Reshaping a minibinder for phosphopantetheine adenylyltransferase

The target is phosphopantetheine adenylyltransferase from Sulfurimonadaceae, an enzyme of coenzyme A biosynthesis. Its site combines helical surfaces with an exposed strand and nearby loops.

Target sequence: MHKIALYPGTFDPITNGHYDIIERGIRLFDEVIVAVAESRDKRPMFTLEERVEMTKLAVAHLERVRVVGFDNLTVELANTLDATVLIRGLRAVSDFEFELQLGYLNNSLDPKIETVYLMPKLKHAFISSSIVRNLLKFNGKTEHLLPAPVQDVIWSMKSCTLPEATPCT

Starting binder, 81 residues: QSKKEEEEQFKKMIKKGRKVVKKAFKRQEKAEEESDDDDDEDEDIPIIIKFRRDENGKWKAYISLIYYENGKEKEEKVELN

Folding the sequences together gives this model.
């Protein structure tokens, strides 16, 4: 049976931790669709279009991986794309309670959809987009945290730290 | 009243699940300690949570670990409720 898995997230930006999970996903499923959420209420650092572009560049060399943006319910998108599995990263035991609640909610909305949790390598477990965003804000080094094409795009975009409210430095 | 019972059942499920997840993290940590090459391919230990209806329509939740032991694939499956 052809199995399509959906990997939803904000990806603001995609990190080596996310990439680790994507690589694991293509070893388990026939196709992985990386679904970049609009996430307006989180006020992401990068626009949806920028995050989709960076994610596409990060996975450009991987076969059986697609990238889409979305702003509806995750289970609705999964149905549209014929994905029967949701992939989630599980970085620590402490994340389990939230992930169980989320999995139950998604299954109650659509019983055909199951959630698979993948643990990144321990060396990638501490990489988070929020740490990356803080480093970018203060011109810190991110080479070891991001896929190389993503790093290149971000530096080409960035001329200052934050918009008008906060000057560079 | 049934809200309170559901919440208590969920807490039991969380407790059982955390034990399985903790075992998975411990297996990954042990494998990395035994390997001097941390950059090589490590064992994938997917954690699978499934919700299913039994023949009577009662929902069940399961958590599974899939790992390798002595070159053979193993599945450790735990019913959460």
């Amino acid at each position: 049976m052809h199995k399509i898995a959906l990997y939803p997230g904000t990806f603001d930006p995609i990190t080596n931790g996310h990439y680790d999970i994507i690589e694991r996903g293509i070893r388990l499923f026939d196709e992985v669709i990386v679904a970049v959420a609009e996430s307006r209420d989180k006020r992401p650092m990068f626009t949806l279009e920028e995050r989709v572009e960076m994610t596409k560049l990060a996975v450009a060399h991987l076969e059986r991986v697609r990238v889409v943006g979305f702003d509806n319910l995750t289970v609705e998108l999964a149905n549209t794309l014929d994905a029967t599995v949701l992939i989630r990263g599980l970085r620590a035991v402490s994340d389990f309670e939230f992930e169980l609640q989320l999995g139950y909610l998604n299954n109650s909305l659509d019983p055909k959809i199951e959630t698979v949790y993948l643990m990144p390598k321990l060396k990638h477990a501490f990489i988070s987009s929020s740490i990356v965003r803080n480093l970018l804000k203060f011109n810190g080094k991110t080479e070891h945290l991001l896929p190389a094409p993503v790093q290149d795009v971000i530096w080409s975009m960035k001329s200052c730290t934050l918009p008008e409210a906060t000057p560079c430095t | 009243q049934s809200k309170k019972e559901e919440e208590e059942q969920f807490k039991k499920m969380i407790k059982k699940g955390r034990k399985v997840v903790k075992k998975a993290f411990k297996r990954q940590e042990k494998a990395e300690e035994e390997s001097d090459d941390d950059d090589d391919e490590d064992e994938d230990i997917p954690i699978i949570i499934k919700f299913r209806r039994d023949e009577n329509g009662k929902w069940k939740a399961y958590i599974s670990l899939i790992y390798y032991e002595n070159g053979k694939e193993k599945e450790e499956k735990v019913e959460l409720n």

At the outset, the binder's first helix lies across target V93, F96, L100 and M119, and its first strand pairs with the target strand around Y117. An acidic binder loop faces target R24 and R27. All structures and binding changes here are computational predictions, not measurements. Each variant is compared with the parent sequence, the best design up to that point.

How do E32->Q, D39->S and D44->R alter the way the binder recognises the target? Predicted recognition is essentially unchanged, so the parent stays. Binder Q32 keeps the hydrogen bond to the backbone of target L122, and S39 makes no lasting contact. Binder position 44 trades salt bridges with target R24 and R27 for one with D20, while placing its positive charge near R24. These changes may offset one another.

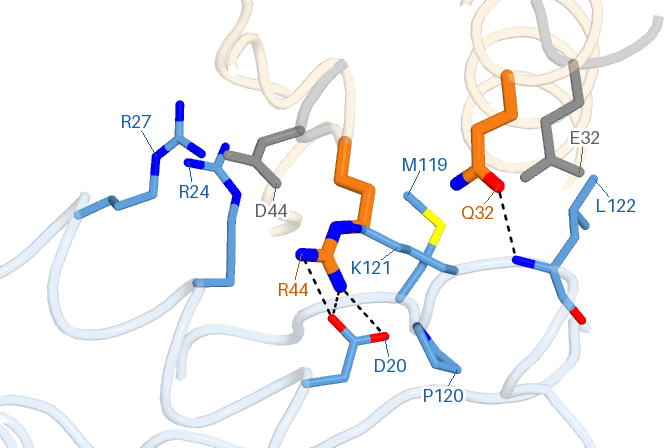
D44->R and E32->Q near target D20, R24, R27 and L122, with old side chains gray, new ones orange and target residues blue. Each close-up shows one of several predicted models, with close polar atoms joined by dashes; the text follows the consensus of the predictions, so the two can differ.

How does F51->Y affect this binder compared with the parent sequence? It probably matches the parent, which is retained. Binder F51 rests against target G103, Y104 and N107. Tyrosine adds a hydrogen bond to the backbone of target L100 but gives up the Y104 contact, apparently an even exchange.

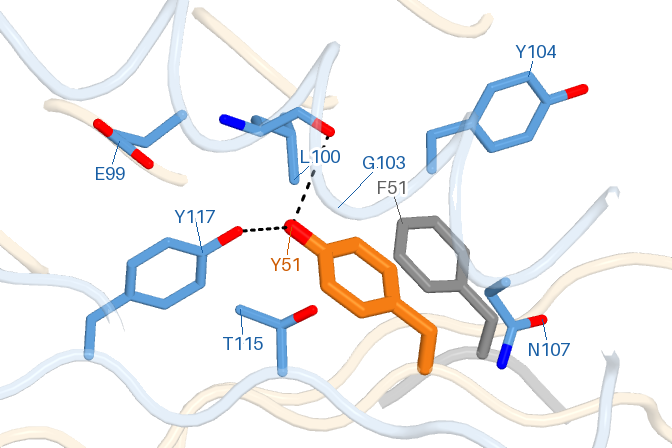
F51->Y beside target L100, G103, Y104 and N107.

What is the effect of P46->M on affinity for the target? Predicted affinity increases, and the mutation is carried forward. In the binder's first strand, proline touches target L28, whereas methionine reaches V116 and L118. A longer, flexible nonpolar side chain plausibly fills this hydrophobic patch better. Elsewhere, binder R18 gains a salt bridge with target E97, and binder K50 loses one with E114.

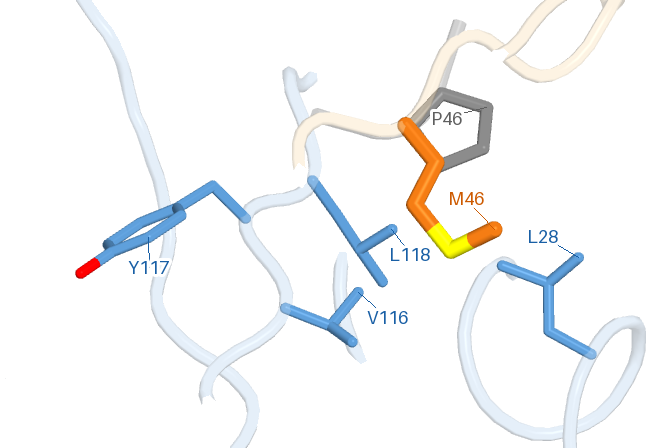
P46->M beside target L28, V116 and L118.

What do F10->L and D38->E do to the interaction with the target? Nothing notable; the modelled interaction holds, and neither is adopted. Binder F10, in the first helix, touches target Q101, while leucine finds no stable partner, suggesting that the ring contributes little here. Binder loop position 38 has no lasting contact with either acidic side chain.

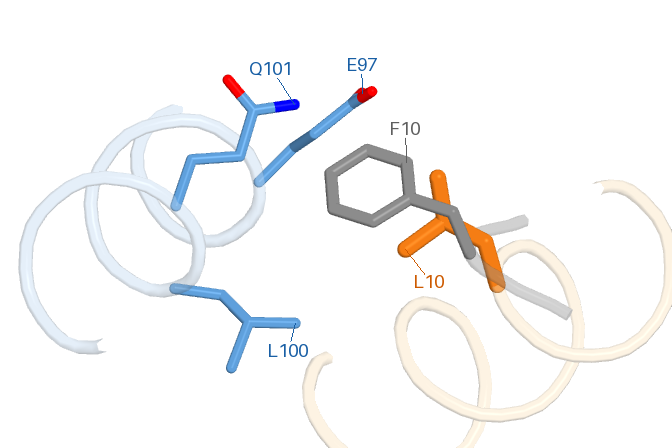
F10->L near target E97, L100 and Q101.

Which binds more tightly, the variant with R53->Y and W59->L or the parent sequence? The variant is predicted to, and it becomes the parent. Binder position 53 has no persistent contact before or after. In the binder's second strand, L59 keeps tryptophan's contact with target Y104 but loses N107 and S108, while binder M13 now also meets Y104. The smaller residue may let the helix settle, but neither mutation is tested alone.

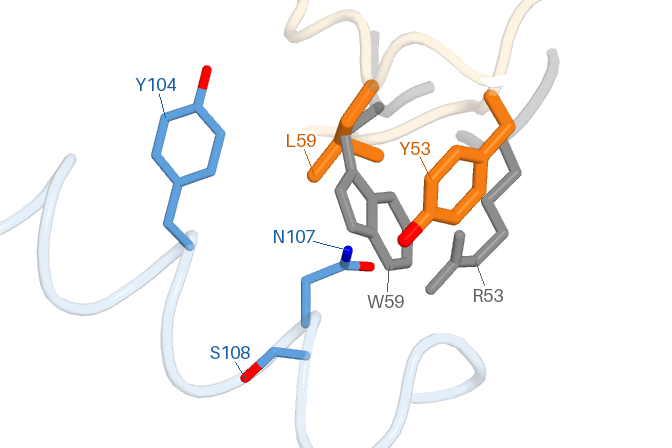
W59->L and R53->Y near target Y104, N107 and S108.

Could A24->K, F25->G and I49->A weaken the interaction? Yes, the prediction is far worse, and the variant is dropped. No reliable bound arrangement emerges. In the parent, binder A24 touches target M119, binder F25 covers L90 through V93 and M119, and binder I49 sits against F96, L100 and Y117. Stripping two hydrophobic side chains while adding a charge probably undermines this core, though the blame cannot be divided.

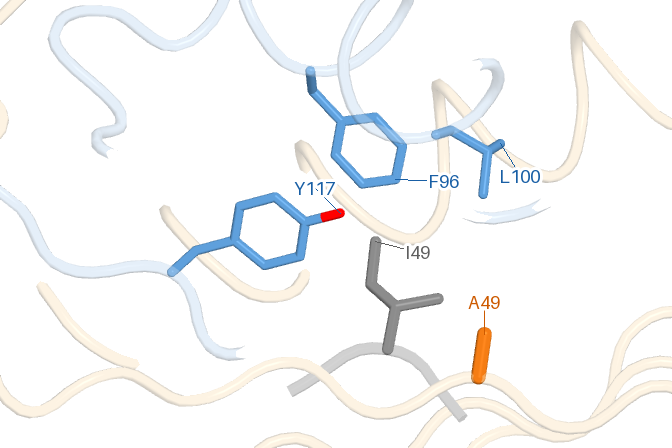
I49->A laid onto the parent's pose, beside target F96, L100 and Y117.

How do V21->S, I49->R and L59->M alter recognition? Predicted recognition worsens sharply, leaving the parent in place. The binder again cannot be positioned with confidence. Its V21 had contacted target L90, V93 and F96, its I49 the adjoining hydrophobic patch, and its L59 target Y104. Serine and arginine are the likelier culprits, since burying polar or charged groups is costly, but the mutations are not separated.

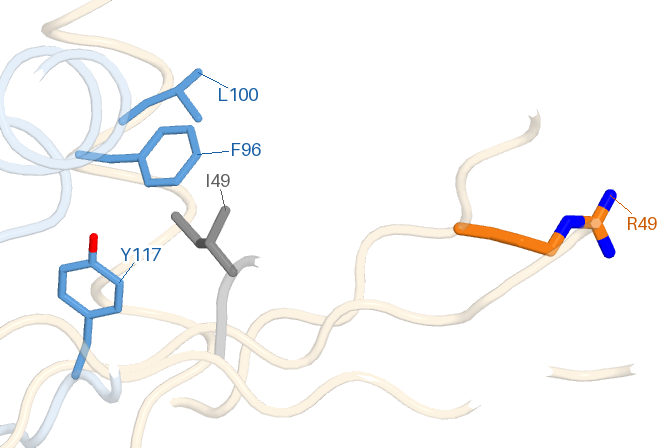
I49->R laid onto the parent's pose, beside target F96, L100 and Y117.

How does the binder fare with F10->Y, F25->W and D42->L? It probably performs like the parent, so none is kept. Binder Y10 hydrogen-bonds to target E97 and Q101 but leaves L100. Binder W25 retains target R91 and M119 while shifting from L90, A92 and V93 toward P120, L122 and A125. Binder position 42 only grazes the target either way. Contacts seem to be redistributed without net benefit.

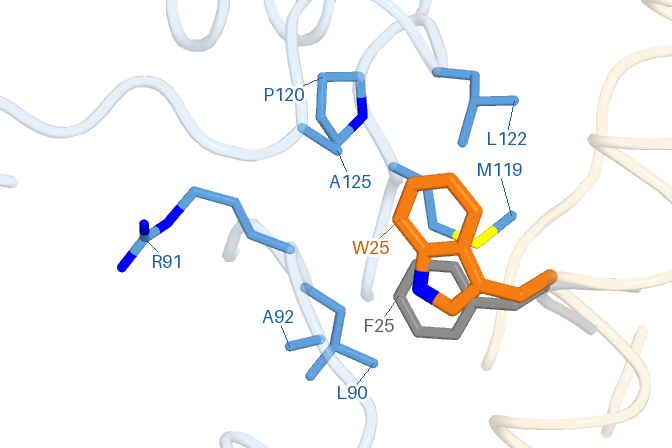
F25->W among target L90, R91, M119, P120, L122 and A125.

What does F10->L alone do to affinity? There is no discernible predicted effect, and the parent stands. The binder loses the ring's contacts with target L100 and Q101, and its I14 slips off F96 and L100. These contacts appear dispensable in this background.

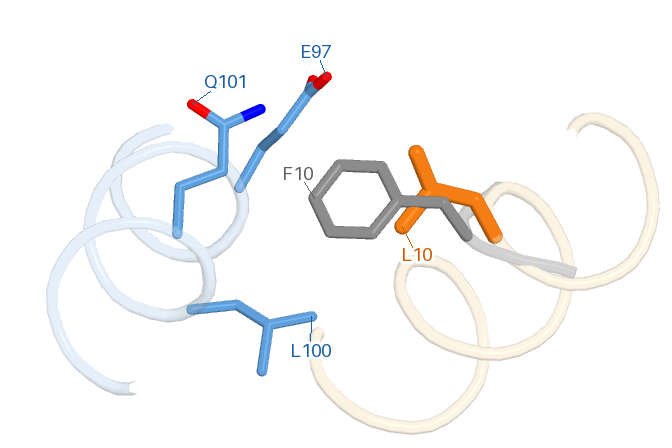
F10->L alongside target E97, L100 and Q101.

What do M13->F, I14->A and I49->V do to the interaction? They tighten it in the prediction, and all three enter the parent sequence. Binder V49 keeps isoleucine's partners, target F96, L100 and Y117. In the helix, A14 retains only target E97, and F13 merely brushes F96 and L100, where methionine had rested on L100 and Y104. Meanwhile binder F10 gains target Y104 and binder F51 gains L100. Repacking may explain the benefit, which belongs to the set as a whole.

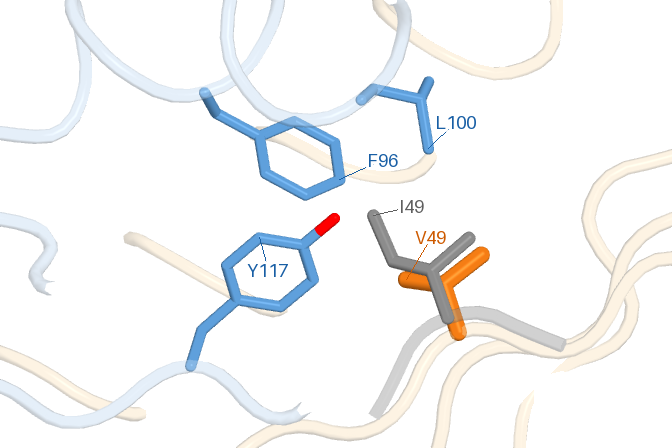
I49->V beside target F96, L100 and Y117.

Which binds more tightly, the parent sequence or the variant with E6->V, F10->M and F25->V? Neither; they look equivalent in the prediction, so the parent continues. Binder V6 replaces a hydrogen bond to target Y104 with nonpolar contact, and M10 keeps phenylalanine's partners. Binder V25 holds only target M119, abandoning L90 through V93. A large ring at position 25 thus seems unnecessary, at least in this combination.

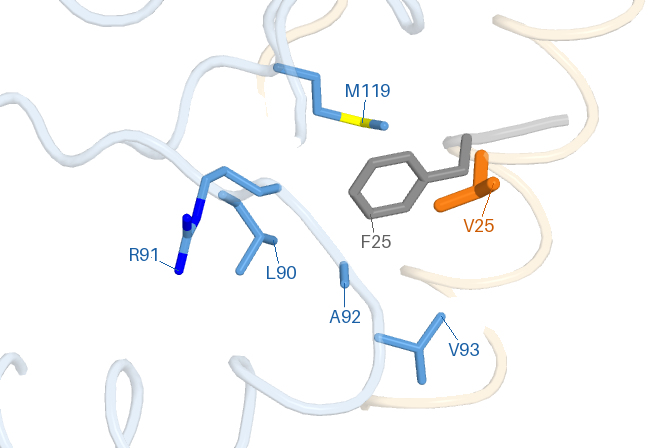
F25->V near target L90, R91, A92, V93 and M119.

Could M46->G weaken the interaction? Yes, it is predicted to weaken it greatly, and methionine stays. In the parent, binder M46 nestles among target L28, F29, V116 and L118, whereas glycine scarcely reaches Y117 and L118. Binder R18 also loses its salt bridge with target E97. Glycine probably leaves the patch empty and the strand more flexible, consistent with methionine's earlier advantage over proline.

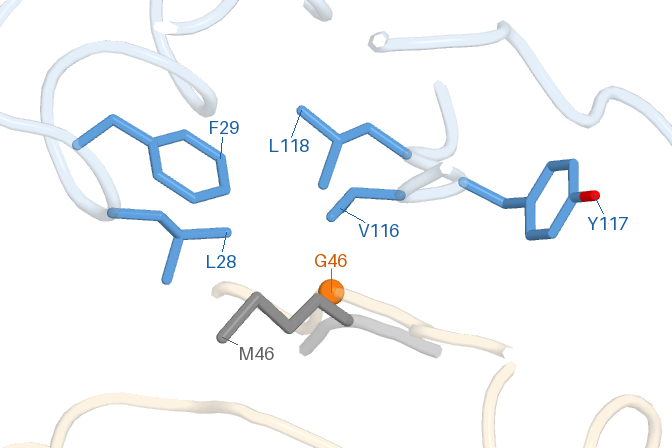
M46->G near target L28, F29, V116 and L118.

How do F10->L, D44->I and V49->I alter recognition? Predicted recognition is about the same, and the parent is unchanged. Binder L10 keeps target Y104 but loses L100 and Q101. Binder I44 exchanges a salt bridge with target R27 for packing against R24, R27 and L28. Binder I49 has the same partners as valine, suggesting that either branched side chain fits.

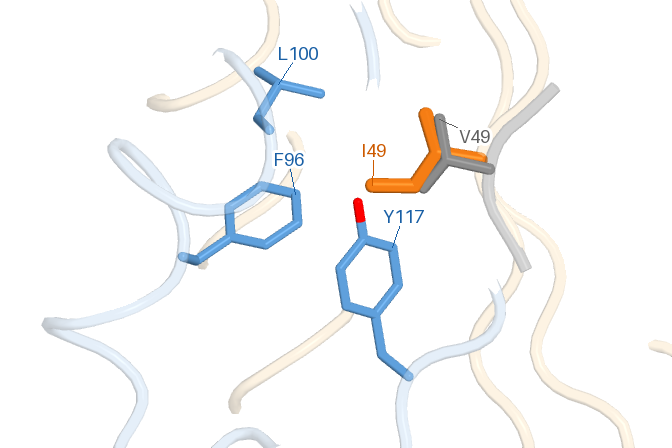
V49->I beside target F96, L100 and Y117.

How does the variant with F25->Y and I47->S compare with the parent sequence? It probably underperforms, and is set aside. Binder Y25 leaves target L90 through V93 and hydrogen-bonds to the backbone of P120 and L122. Binder S47 preserves the backbone pairing with target Y117 but loses isoleucine's packing against it. Because earlier variants tolerate lost contacts at position 25, serine may be the costlier change, though this remains an inference.

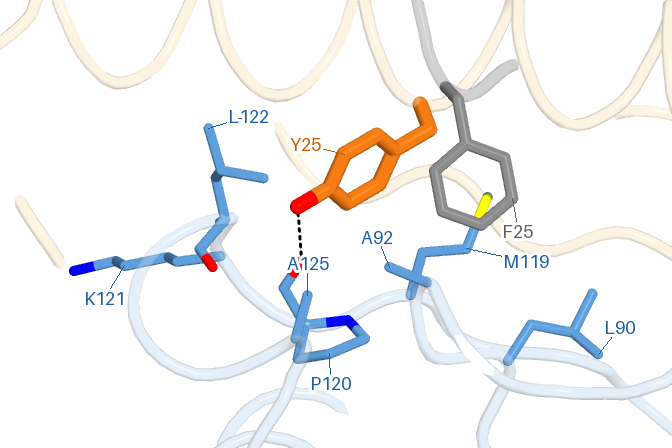
F25->Y among target L90, A92, M119, P120 and L122.

What is the effect of V21->I, E29->K and E41->K on affinity? No clear change is predicted, and none is carried forward. Binder I21 adds target L90 to valine's V93 and F96. Binder K29 largely withdraws from target L122, while K41, in the loop, comes to lie against target L28. The extra hydrophobic contact brings no evident advantage alongside these charge reversals.

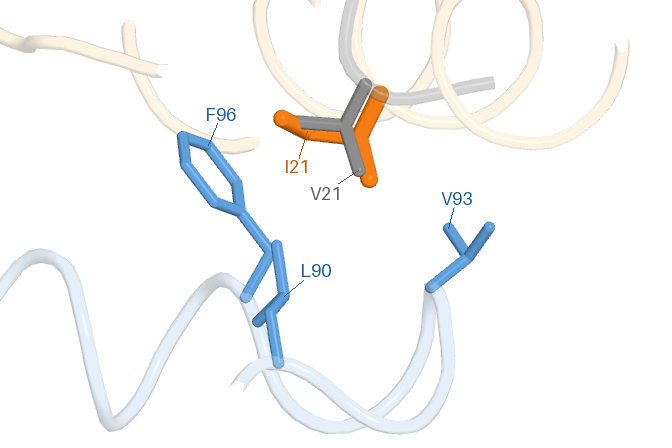
V21->I beside target L90, V93 and F96.

What does F10->H do to the interaction? It loosens the modelled interaction considerably and is rejected. Binder H10 keeps target Y104 but loses L100 and Q101. Elsewhere, binder F51 leaves target L100, and binder Y53 loses a hydrogen bond to Y104. Histidine's polar ring may sit poorly here, but the lost contacts at position 10 cannot explain the drop, since leucine variants lose them without harm.

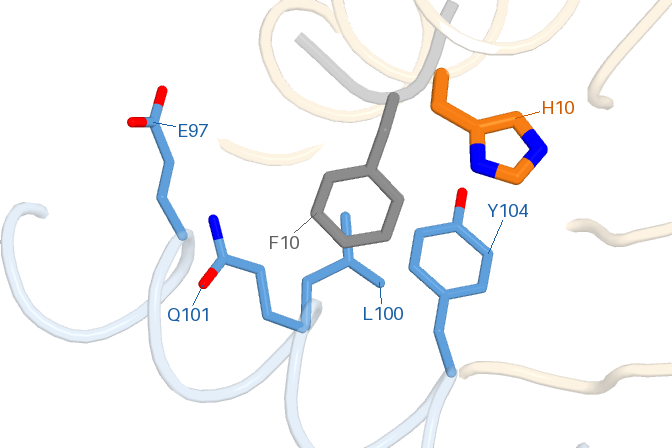
F10->H near target E97, L100, Q101 and Y104.

Which binds more tightly, the current parent sequence or its F10->L variant? The variant does, according to the prediction, and the mutation is kept. Binder L10 retains only target Y104, and binder D42 gains contact with target R24. The contacts offer no clear explanation. Earlier variants carrying this mutation were neutral, so its benefit may depend on the surrounding sequence.

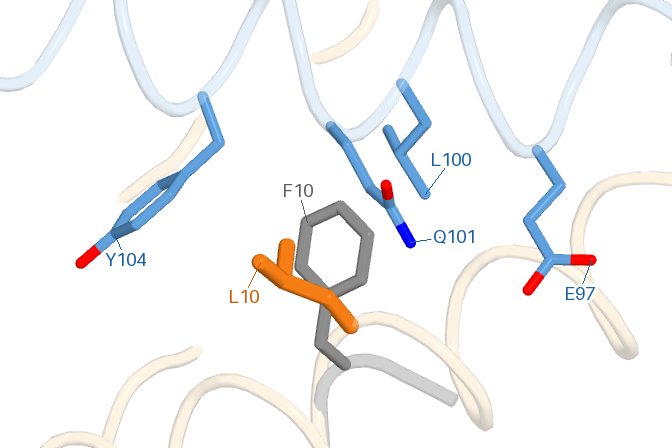
F10->L beside target E97, L100, Q101 and Y104.

This last variant is the best overall, with a confidently modelled interface and predicted binding far better than at the start. It carries F10->L, M13->F, I14->A, P46->M, I49->V, R53->Y and W59->L.

Final sequence: QSKKEEEEQLKKFAKKGRKVVKKAFKRQEKAEEESDDDDDEDEDIMIIVKFRYDENGKLKAYISLIYYENGKEKEEKVELN

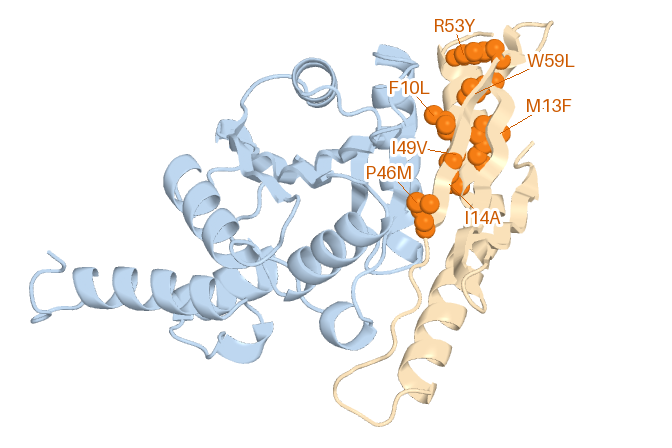
The final complex, with the target pale blue, the binder pale orange and side chains that differ from the start as orange spheres.

What does this target want from a binder? The predictions favor a hydrophobic helix face beside a paired strand. The clearest preference is at binder position 46, where methionine fills the patch of target L28, F29, V116 and L118; proline does less well and glycine far worse. Binder I47 pairs with and packs against target Y117, while valine or isoleucine at 49 covers F96 and L100. On the helix, valine or isoleucine at binder position 21 meets target V93 and F96, and phenylalanine, tryptophan or valine at 25 meets M119.

Around target Y104, the predictions favor leucine at binder position 10 in the final background, together with Y53 and L59, and they disfavor histidine at 10. The binder's acidic loop complements target R24 and R27, but its individual charges appear replaceable, and extra hydrogen bonds bring no reliable gain. Avoid stripping the core side chains at binder positions 21, 25, 47 and 49 or making them polar, bearing in mind that this warning rests on combined mutations.